# Side-chain changes in a nanobody modelled against a bacterial ABM domain protein

An arginine on a helix of the target, a bacterial ABM domain-containing protein, offered a binder several kinds of contact at once: a charged tip, a long hydrocarbon stem and an accessible backbone. Around it lay more arginines, a nonpolar patch and an open strand edge. All complexes described here were models, and every binding outcome was a prediction drawn from them, not a measurement.

Target sequence: MFTVLATLKLQPGKEEEAEAVLQELAARVEAEEPGTLAYIFHRVQNEPTRIVVFEVYRDEGAFDAHRRGVLREFLGRLGPLLDSGSTKIEVLERIAGFQRS

Starting nanobody (VHH) sequence: QVQLVESGGGLVQPGGSLRLSCAASGSNSGFYGQGWYRQAPGKQRELVAHIYDDGGLDYADSVKGRFTISRDNAKNTVYLQMNSLKPEDTAVYYCNEATLYRDPSNPGIYYLKFSWGQGTQVTVSS

Backbone model:
């Protein structure tokens, strides 16, 4: 498994537009990327510009397929909606836990 | 920090051509994509064309067949050849670069960063 946590910073005042694009992105990933096992967007409570994304890929190759496939198609629409700073991406190693189906 | 310098904008008649250039400097090792966006007065910034680290291309439907993006990897410079220009192509054109780079202090952390140029005006008017 290849697990990442991404933290996005949205441009102030573009939160609703950005969320709509992210919802469309999530739907496309679900439909088209069988190697993407989890792809979950969260807004931090009371912080409308902060989005946290939990992502689980079958392997690093599936992550590469995501970034060269569906994600790439959305970069042009997302770029103007994000803060010009940086999206932080943390590669995670699971030490314990479960996910109920 | 990536610095982006656009050039090549100007005034042109309908049906004319322009070639935009965007040189990137101060880059790190994580080049992911580079391209052009435009913003007309009162409108939102929209994608025009993008080229990626593997050579993949993306164009807005409104410019397909008229505009061509290319990149000189050795110079970290992207070009936009704009042919058959129309009045609706009038906008400020912004260069963009996406980089994915590793935190030098923490190898388990990457950053995806979007950098923007200051823009170059393209005006298509008779």
């Amino acid at each position: 498994m290849f697990t990442v946590l991404a933290t996005l910073k949205l441009q102030p005042g573009k939160e609703e537009e950005a969320e709509a694009v992210l919802q469309e992105l999530a739907a496309r990933v679900e439909a088209e990327e069988p190697g993407t096992l989890a792809y979950i967007f969260h807004r931090v409570q009371n912080e409308p510009t902060r989005i946290v994304v939990f992502e689980v890929y079958r392997d690093e190759g599936a992550f590469d397929a995501h970034r060269r496939g569906v994600l790439r198609e959305f970069l042009g629409r997302l770029g103007p909606l994000l803060d010009s700073g940086s999206t932080k991406i943390e590669v995670l190693e699971r030490i314990a836990g479960f996910q109920r189906s | 920090q990536v610095q982006l310098v656009e050039s090549g904008g100007g005034l042109v008649q309908p049906g004319g051509s322009l070639r935009l250039s965007c040189a990137a400097s101060g880059s790190n090792s994580g080049f992911y994509g580079q391209g052009w966006y435009r913003q007309a007065p009162g409108k939102q910034r929209e994608l025009v064309a993008h080229i990626y680290d593997d050579g993949g291309l993306d164009y807005a439907d409104s410019v397909k067949g008229r505009f061509t993006i290319s990149r000189d990897n050795a110079k970290n410079t992207v070009y936009l050849q704009m042919n058959s220009l129309k009045p609706e192509d009038t906008a400020v054109y912004y260069c963009n670069e996406a980089t994915l780079y590793r935190d030098p202090s923490n190898p388990g952390i990457y950053y995806l960063k979007f950098s923007w140029g200051q823009g170059t005006q393209v005006t298509v008017s008779s």

Residues were numbered sequentially along each chain, without an antibody numbering scheme. The arginine was target R67, met by binder Y32 in CDR1 and D53 in CDR2. Binder G108, Y110 and L112 in CDR3 paired through backbone hydrogen bonds with target V91, I89 and T87, while framework residues Y37 and W116 lay against target G76, G79 and P80. Each candidate was made from the current lead, initially the starting design, and compared with it.

## CDR3 along the strand edge and helices

The first candidate carried Y110Q + F114W in CDR3. Binder Y110 had rested on target V91 in addition to its backbone bond with I89, and F114 had covered target L75, G79 and L82. The pair was predicted to be harmless, with essentially no change in binding, and was not kept. Q110 held the backbone bond but left V91, while W114 covered the same patch as the phenylalanine. That patch appeared to have room for a larger ring, although opposing effects of the two changes could not be excluded.

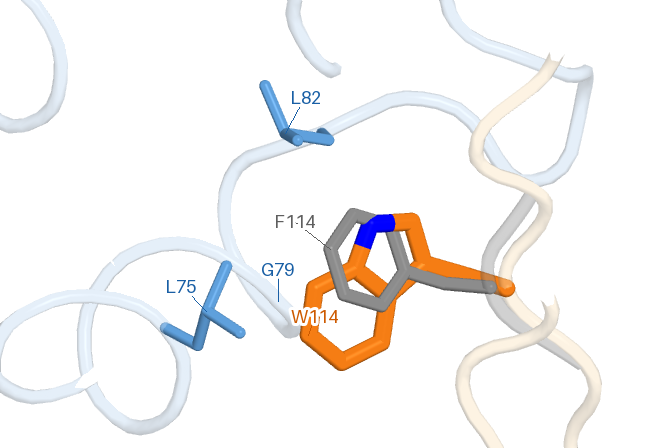
F114W beside target L75, G79 and L82, with the old side chain gray, the new one orange and target residues blue, as in all close-ups. Throughout, dashed lines are the polar contacts of just the one model drawn; the description keeps to bonds found in a majority of the models.

Y111S + F114L replaced two CDR3 rings, the tyrosine lying on target S86 and K88 and the phenylalanine on L75, G79 and L82. Computed binding went down. S111 only grazed target T87, and L114 left the nonpolar patch, making a backbone hydrogen bond to target S84 instead. Lost surface contact was the likely cost, but it could not be divided between the positions.

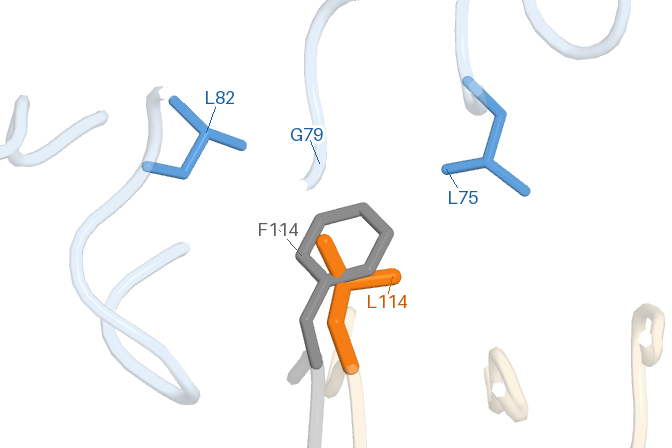
F114L with target L75, G79 and L82.

L100M altered a CDR3 leucine that had made only marginal contact with target I89. This candidate scored about level with the current lead and was set aside. The methionine reached target R67, but a flexible chain against that residue alone apparently added little.

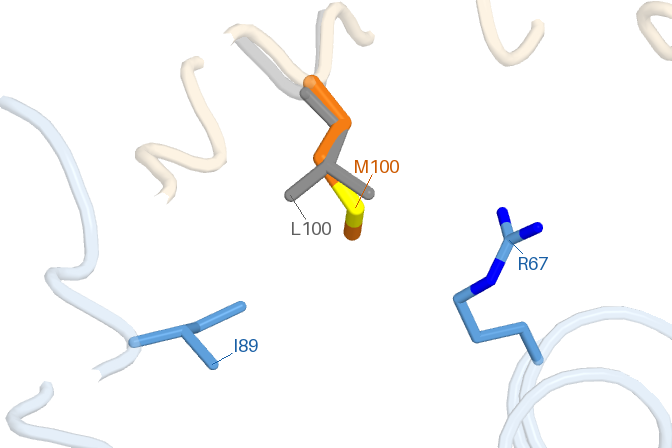
L100M with target R67 and I89.

## CDR1, CDR2 and the arginine-rich face

In Y32N + Y110D, the CDR1 tyrosine had been hydrogen-bonded to the backbone of target R67 and had lain against R67 and L75, while the CDR3 tyrosine had touched V91 and paired with I89. The candidate was predicted to bind far worse. N32 found no stable partner, and D110 retained only the backbone bond. New contacts of binder I109, K113 and F114 with target E90, G85 and S84 did not compensate. Short polar side chains probably could not cover the surfaces that the rings had occupied, though neither change was tested alone.

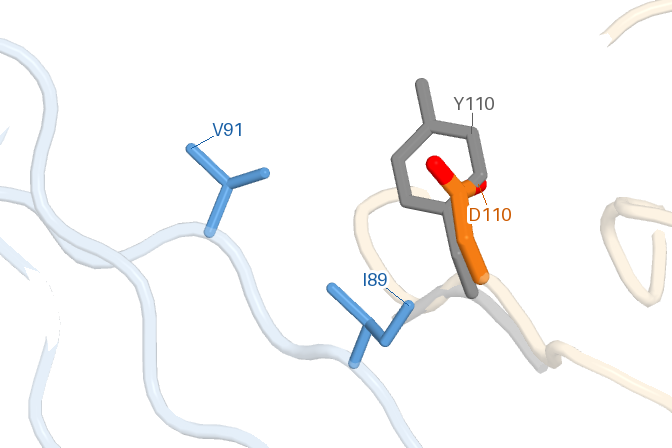
Y110D with target I89 and V91.

F31L + Y52F combined a change at a CDR1 residue lacking any consistent target contact with one at a CDR2 tyrosine that lay on target R72 and hydrogen-bonded to its backbone. The pair was predicted to be helpful, and the candidate became the current lead. L31 still had no stable partner, and F52 stayed on R72 without the hydrogen bond. Binder H50 gained contact with target L75, while Y37 lost its bond to the G76 backbone. The hydroxyl at position 52 seemed dispensable, but the contacts did not clearly explain the gain or assign it to either change.

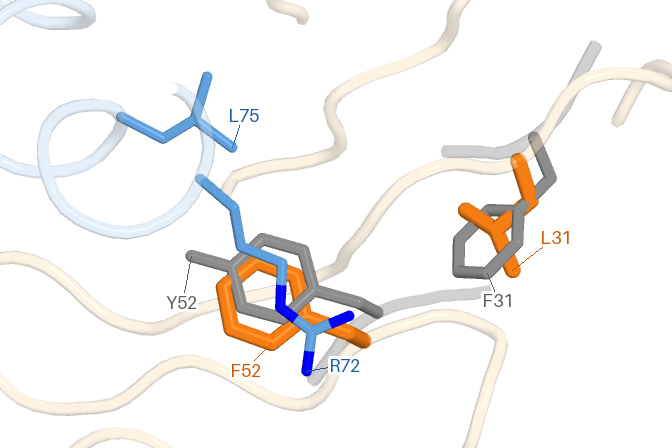
Y52F + F31L with target R72 and L75.

Y32E + F52Y exchanged the CDR1 ring on target R67 and L75 for an acid and returned a hydroxyl to the ring on R72. It scored below the current lead. E32 formed a salt bridge with R67 but gave up the tyrosine's packing and its hydrogen bond, and Y52 recovered its bond to the R72 backbone. An exposed salt bridge may have been a poor substitute for an aromatic ring, although the reversal at position 52 could also have contributed.

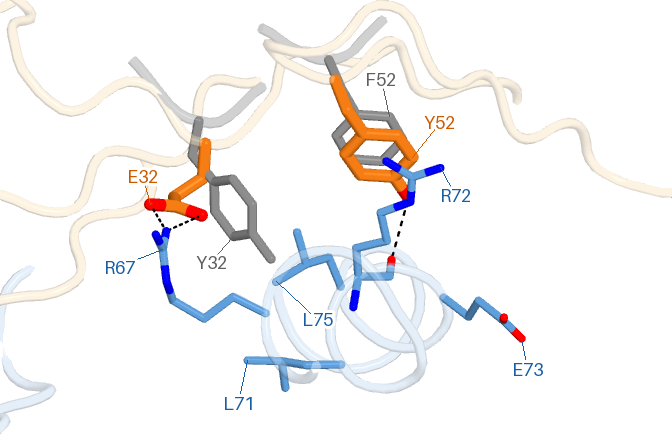
Y32E + F52Y with target R67, L71, R72, E73 and L75.

## CDR3 beside the strand lysine

Binder I109 and Y111 both leaned on target K88 before the changes I109N + Y111D. The pair was predicted to be harmful. N109 shifted to target E90, D111 only brushed T87 and K88, and binder Y110 gained packing on I89. The aspartate formed no salt bridge with the lysine, which suggested that covering the hydrocarbon stem of K88 was more useful than placing an opposite charge nearby.

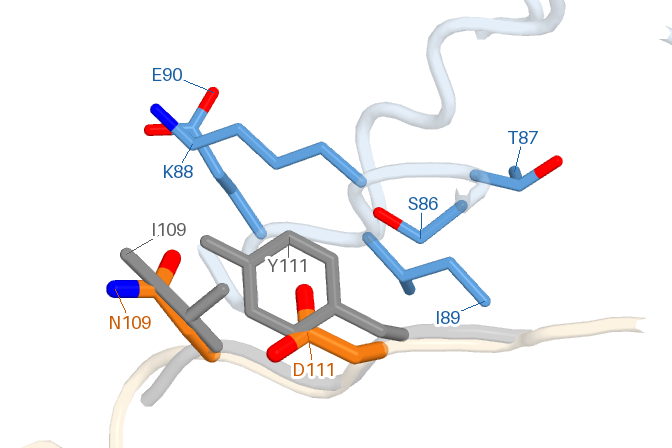
I109N + Y111D with target S86, T87, K88, I89 and E90.

Y111N changed only the tyrosine resting on target K88. Computed binding fell relative to the current lead. The asparagine scarcely reached T87 and K88, and the loss came despite new contacts of binder R102 and Y110 with target E60, and of Y110 with I89. This single change supported a role for the ring at position 111, in agreement with the serine and aspartate candidates.

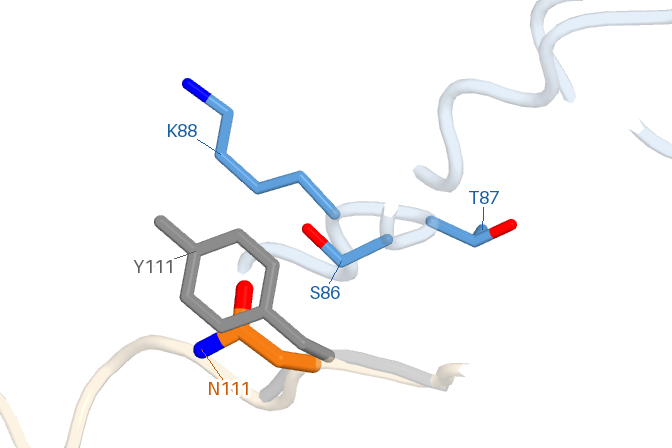
Y111N with target S86, T87 and K88.

## The groove between helix and strand, and its CDR2 flank

L100F placed a ring where the CDR3 leucine had lightly touched target R67 and I89. This candidate was predicted to bind better and replaced the current lead. F100 packed against target F63, R67 and I89, spanning helix and strand. A broad, rigid side chain probably filled this largely nonpolar space in a way that neither leucine nor methionine had.

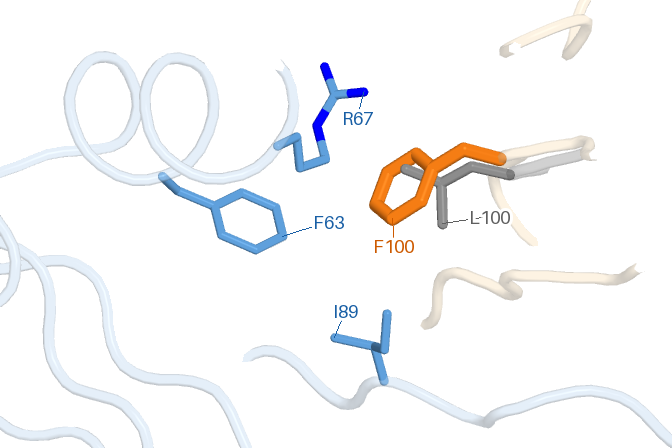
L100F with target F63, R67 and I89.

D54L + L112Y involved a CDR2 aspartate salt-bridged to target R72 and a CDR3 leucine whose backbone paired with T87. Computed binding dropped sharply. L54 lay on target R68 with no salt bridge, and Y112 kept the backbone bond while reaching R67, L71 and I89. Binder F100 lost I89, D53 lost its salt bridge to R68, and R45 left P80. The missing charge, crowding of F100 by the new tyrosine, or both could have been responsible.

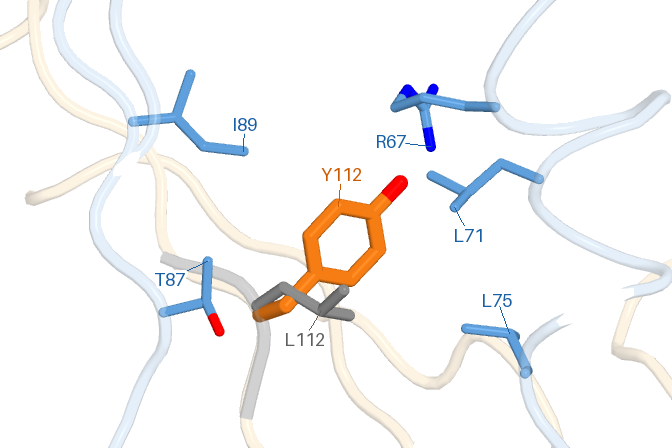
L112Y with target R67, L71, L75, T87 and I89.

T99L changed a CDR3 threonine next to F100 that had no lasting contact with the target. The candidate scored above the current lead and took its place. L99 had no such contact either, but binder L31 now packed on target R67 and R68, and F100 extended to L71. The H50 contact with L75 and the D53 salt bridge with R68 were lost. The benefit was presumably indirect, perhaps arising from packing within the binder that repositioned CDR1 and F100.

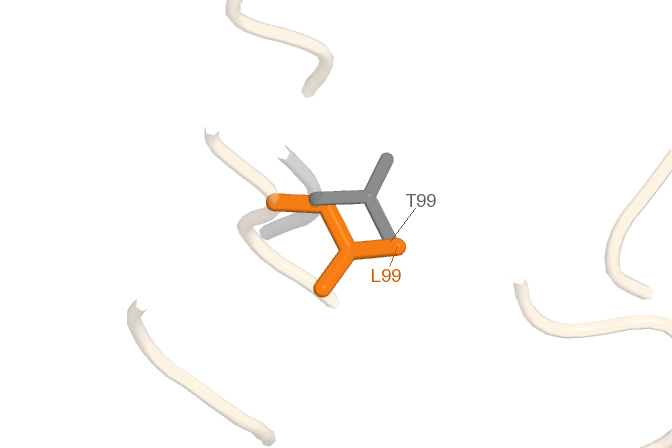
T99L, with no target residue close enough to be drawn.

F100L restored the original leucine in place of a ring that now touched target F63, R67, L71 and I89. The change was predicted to be very harmful. L100 kept only R67, binder L31 came away from R67 and R68, and R102 lost its salt bridge with E60. Salt bridges from binder D53 and D54 to R68 did not offset this. The ring thus appeared both to fill the groove and to support neighbouring contacts.

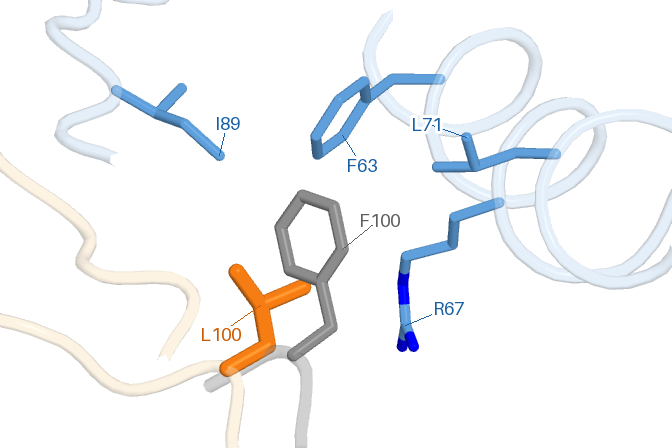
F100L with target F63, R67, L71 and I89.

D54Y put an aromatic residue in place of the CDR2 acid paired with target R72. It scored far below the current lead. Y54 packed on R72 and binder D53 took over the salt bridge, but L31 lost R67 and R68, and framework Q44 lost its hydrogen bond to target E17. Together with the leucine candidate, this suggested that a small acid suited position 54 better than a bulky neutral residue.

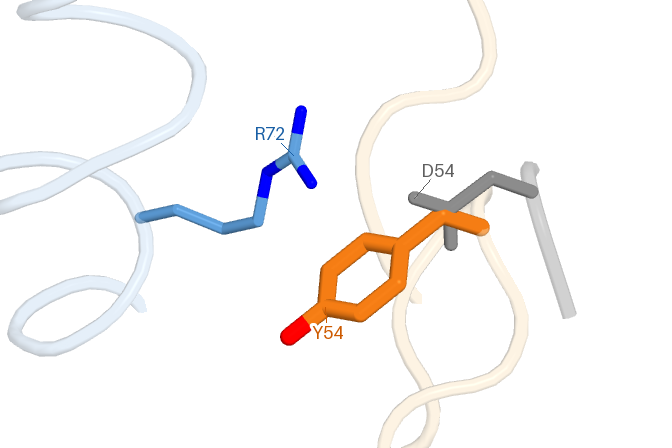
D54Y with target R72.

## CDR3 strand pairing and nearby CDR2 contacts

Y110Q was now made alone. In the current lead, this tyrosine hydrogen-bonded to target E60 and packed on F63, I89 and V91, besides pairing with the I89 backbone. The candidate was predicted to bind much worse. Q110 kept only the backbone bond, binder L31 lost R67 and R68, and F100 lost L71. The same change had been tolerated alongside F114W in the starting design, where the tyrosine's side chain touched only V91. Its value had probably grown with its contacts, although the tryptophan might have masked a loss in that earlier candidate.

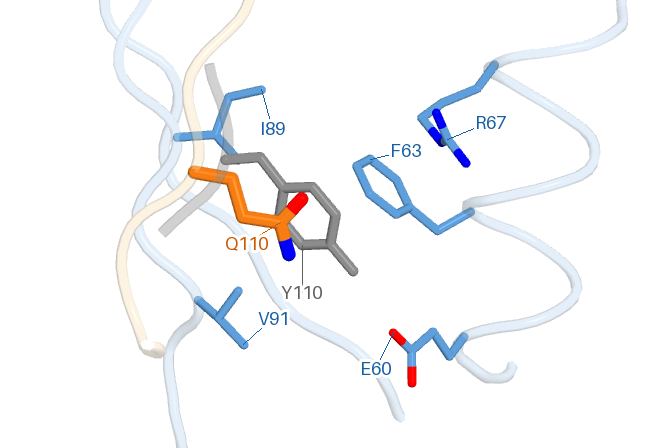
Y110Q with target E60, F63, R67, I89 and V91.

G56Q + F114N added a side chain to a CDR2 glycine at the fringe of target R72 and replaced the ring over L75, G79 and L82. Computed binding went down by a large margin. Q56 hydrogen-bonded to R72 and binder D53 gained salt bridges with R68 and R72, but N114 only skimmed S84, and L31 and F100 lost contacts. Uncovering the nonpolar patch was a plausible cause, as with leucine at 114, though a cost of replacing the glycine remained possible.

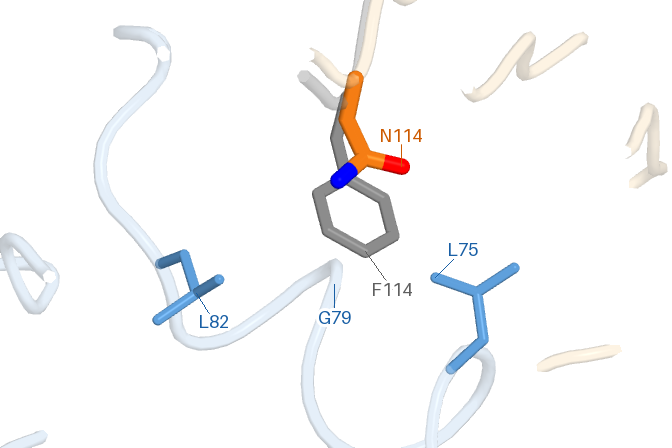
F114N with target L75, G79 and L82.

F52Y + L112M modified the CDR2 ring on target R72 and the CDR3 leucine paired with the T87 backbone. The combination was predicted to be strongly harmful. Both contacts survived, and Y52 made no hydrogen bond this time. Elsewhere, binder L31 lost R67 and R68, and Y32 lost its packing on R67. The local contacts did not explain the drop, which may have reflected a displacement of CDR1 by either change.

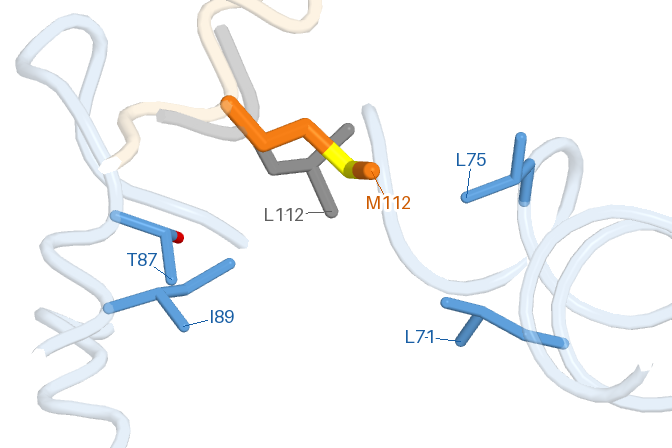
L112M with target L71, L75, T87 and I89.

## The resulting interface

The best design overall carried F31L + Y52F + T99L + L100F. It was predicted to bind far better than the starting nanobody, and its interface was modelled with confidence.

Final sequence: QVQLVESGGGLVQPGGSLRLSCAASGSNSGLYGQGWYRQAPGKQRELVAHIFDDGGLDYADSVKGRFTISRDNAKNTVYLQMNSLKPEDTAVYYCNEALFYRDPSNPGIYYLKFSWGQGTQVTVSS

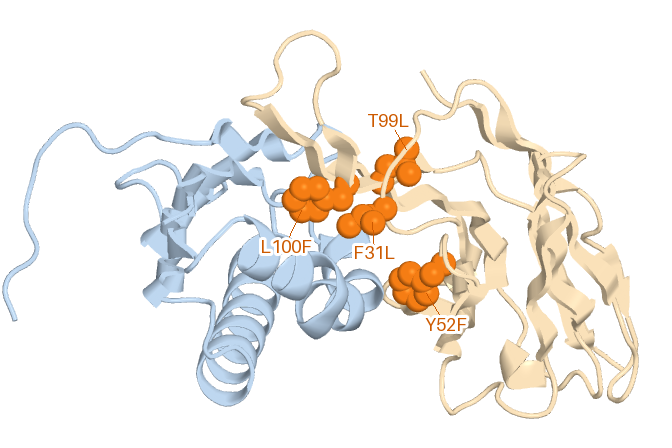
The final complex, with the target pale blue, the binder pale orange and side chains that differ from the start shown as orange spheres.

The predictions favored aromatic side chains on the nonpolar parts of this target. Single changes supported binder F100 in the groove formed by target F63, R67, L71 and I89, Y110 across E60, F63, I89 and V91, and Y111 on K88. Paired changes suggested keeping Y32 on R67 and L75, and a large ring at 114 over L75, G79 and L82. These side chains worked alongside CDR3 backbone pairing with target T87, I89 and V91, which was not enough by itself to preserve predicted binding.

On the arginine-rich face, the models favored aspartate at 54 opposite target R72 and, as a pair, L31 with F52. They also preferred leucine to threonine at 99, away from direct contact. The changes to avoid were short or polar replacements for the interface rings, bulky neutral residues at 54 and, less certainly, replacements of L112. Added hydrogen bonds or salt bridges did not rescue predicted binding in candidates that gave up aromatic packing.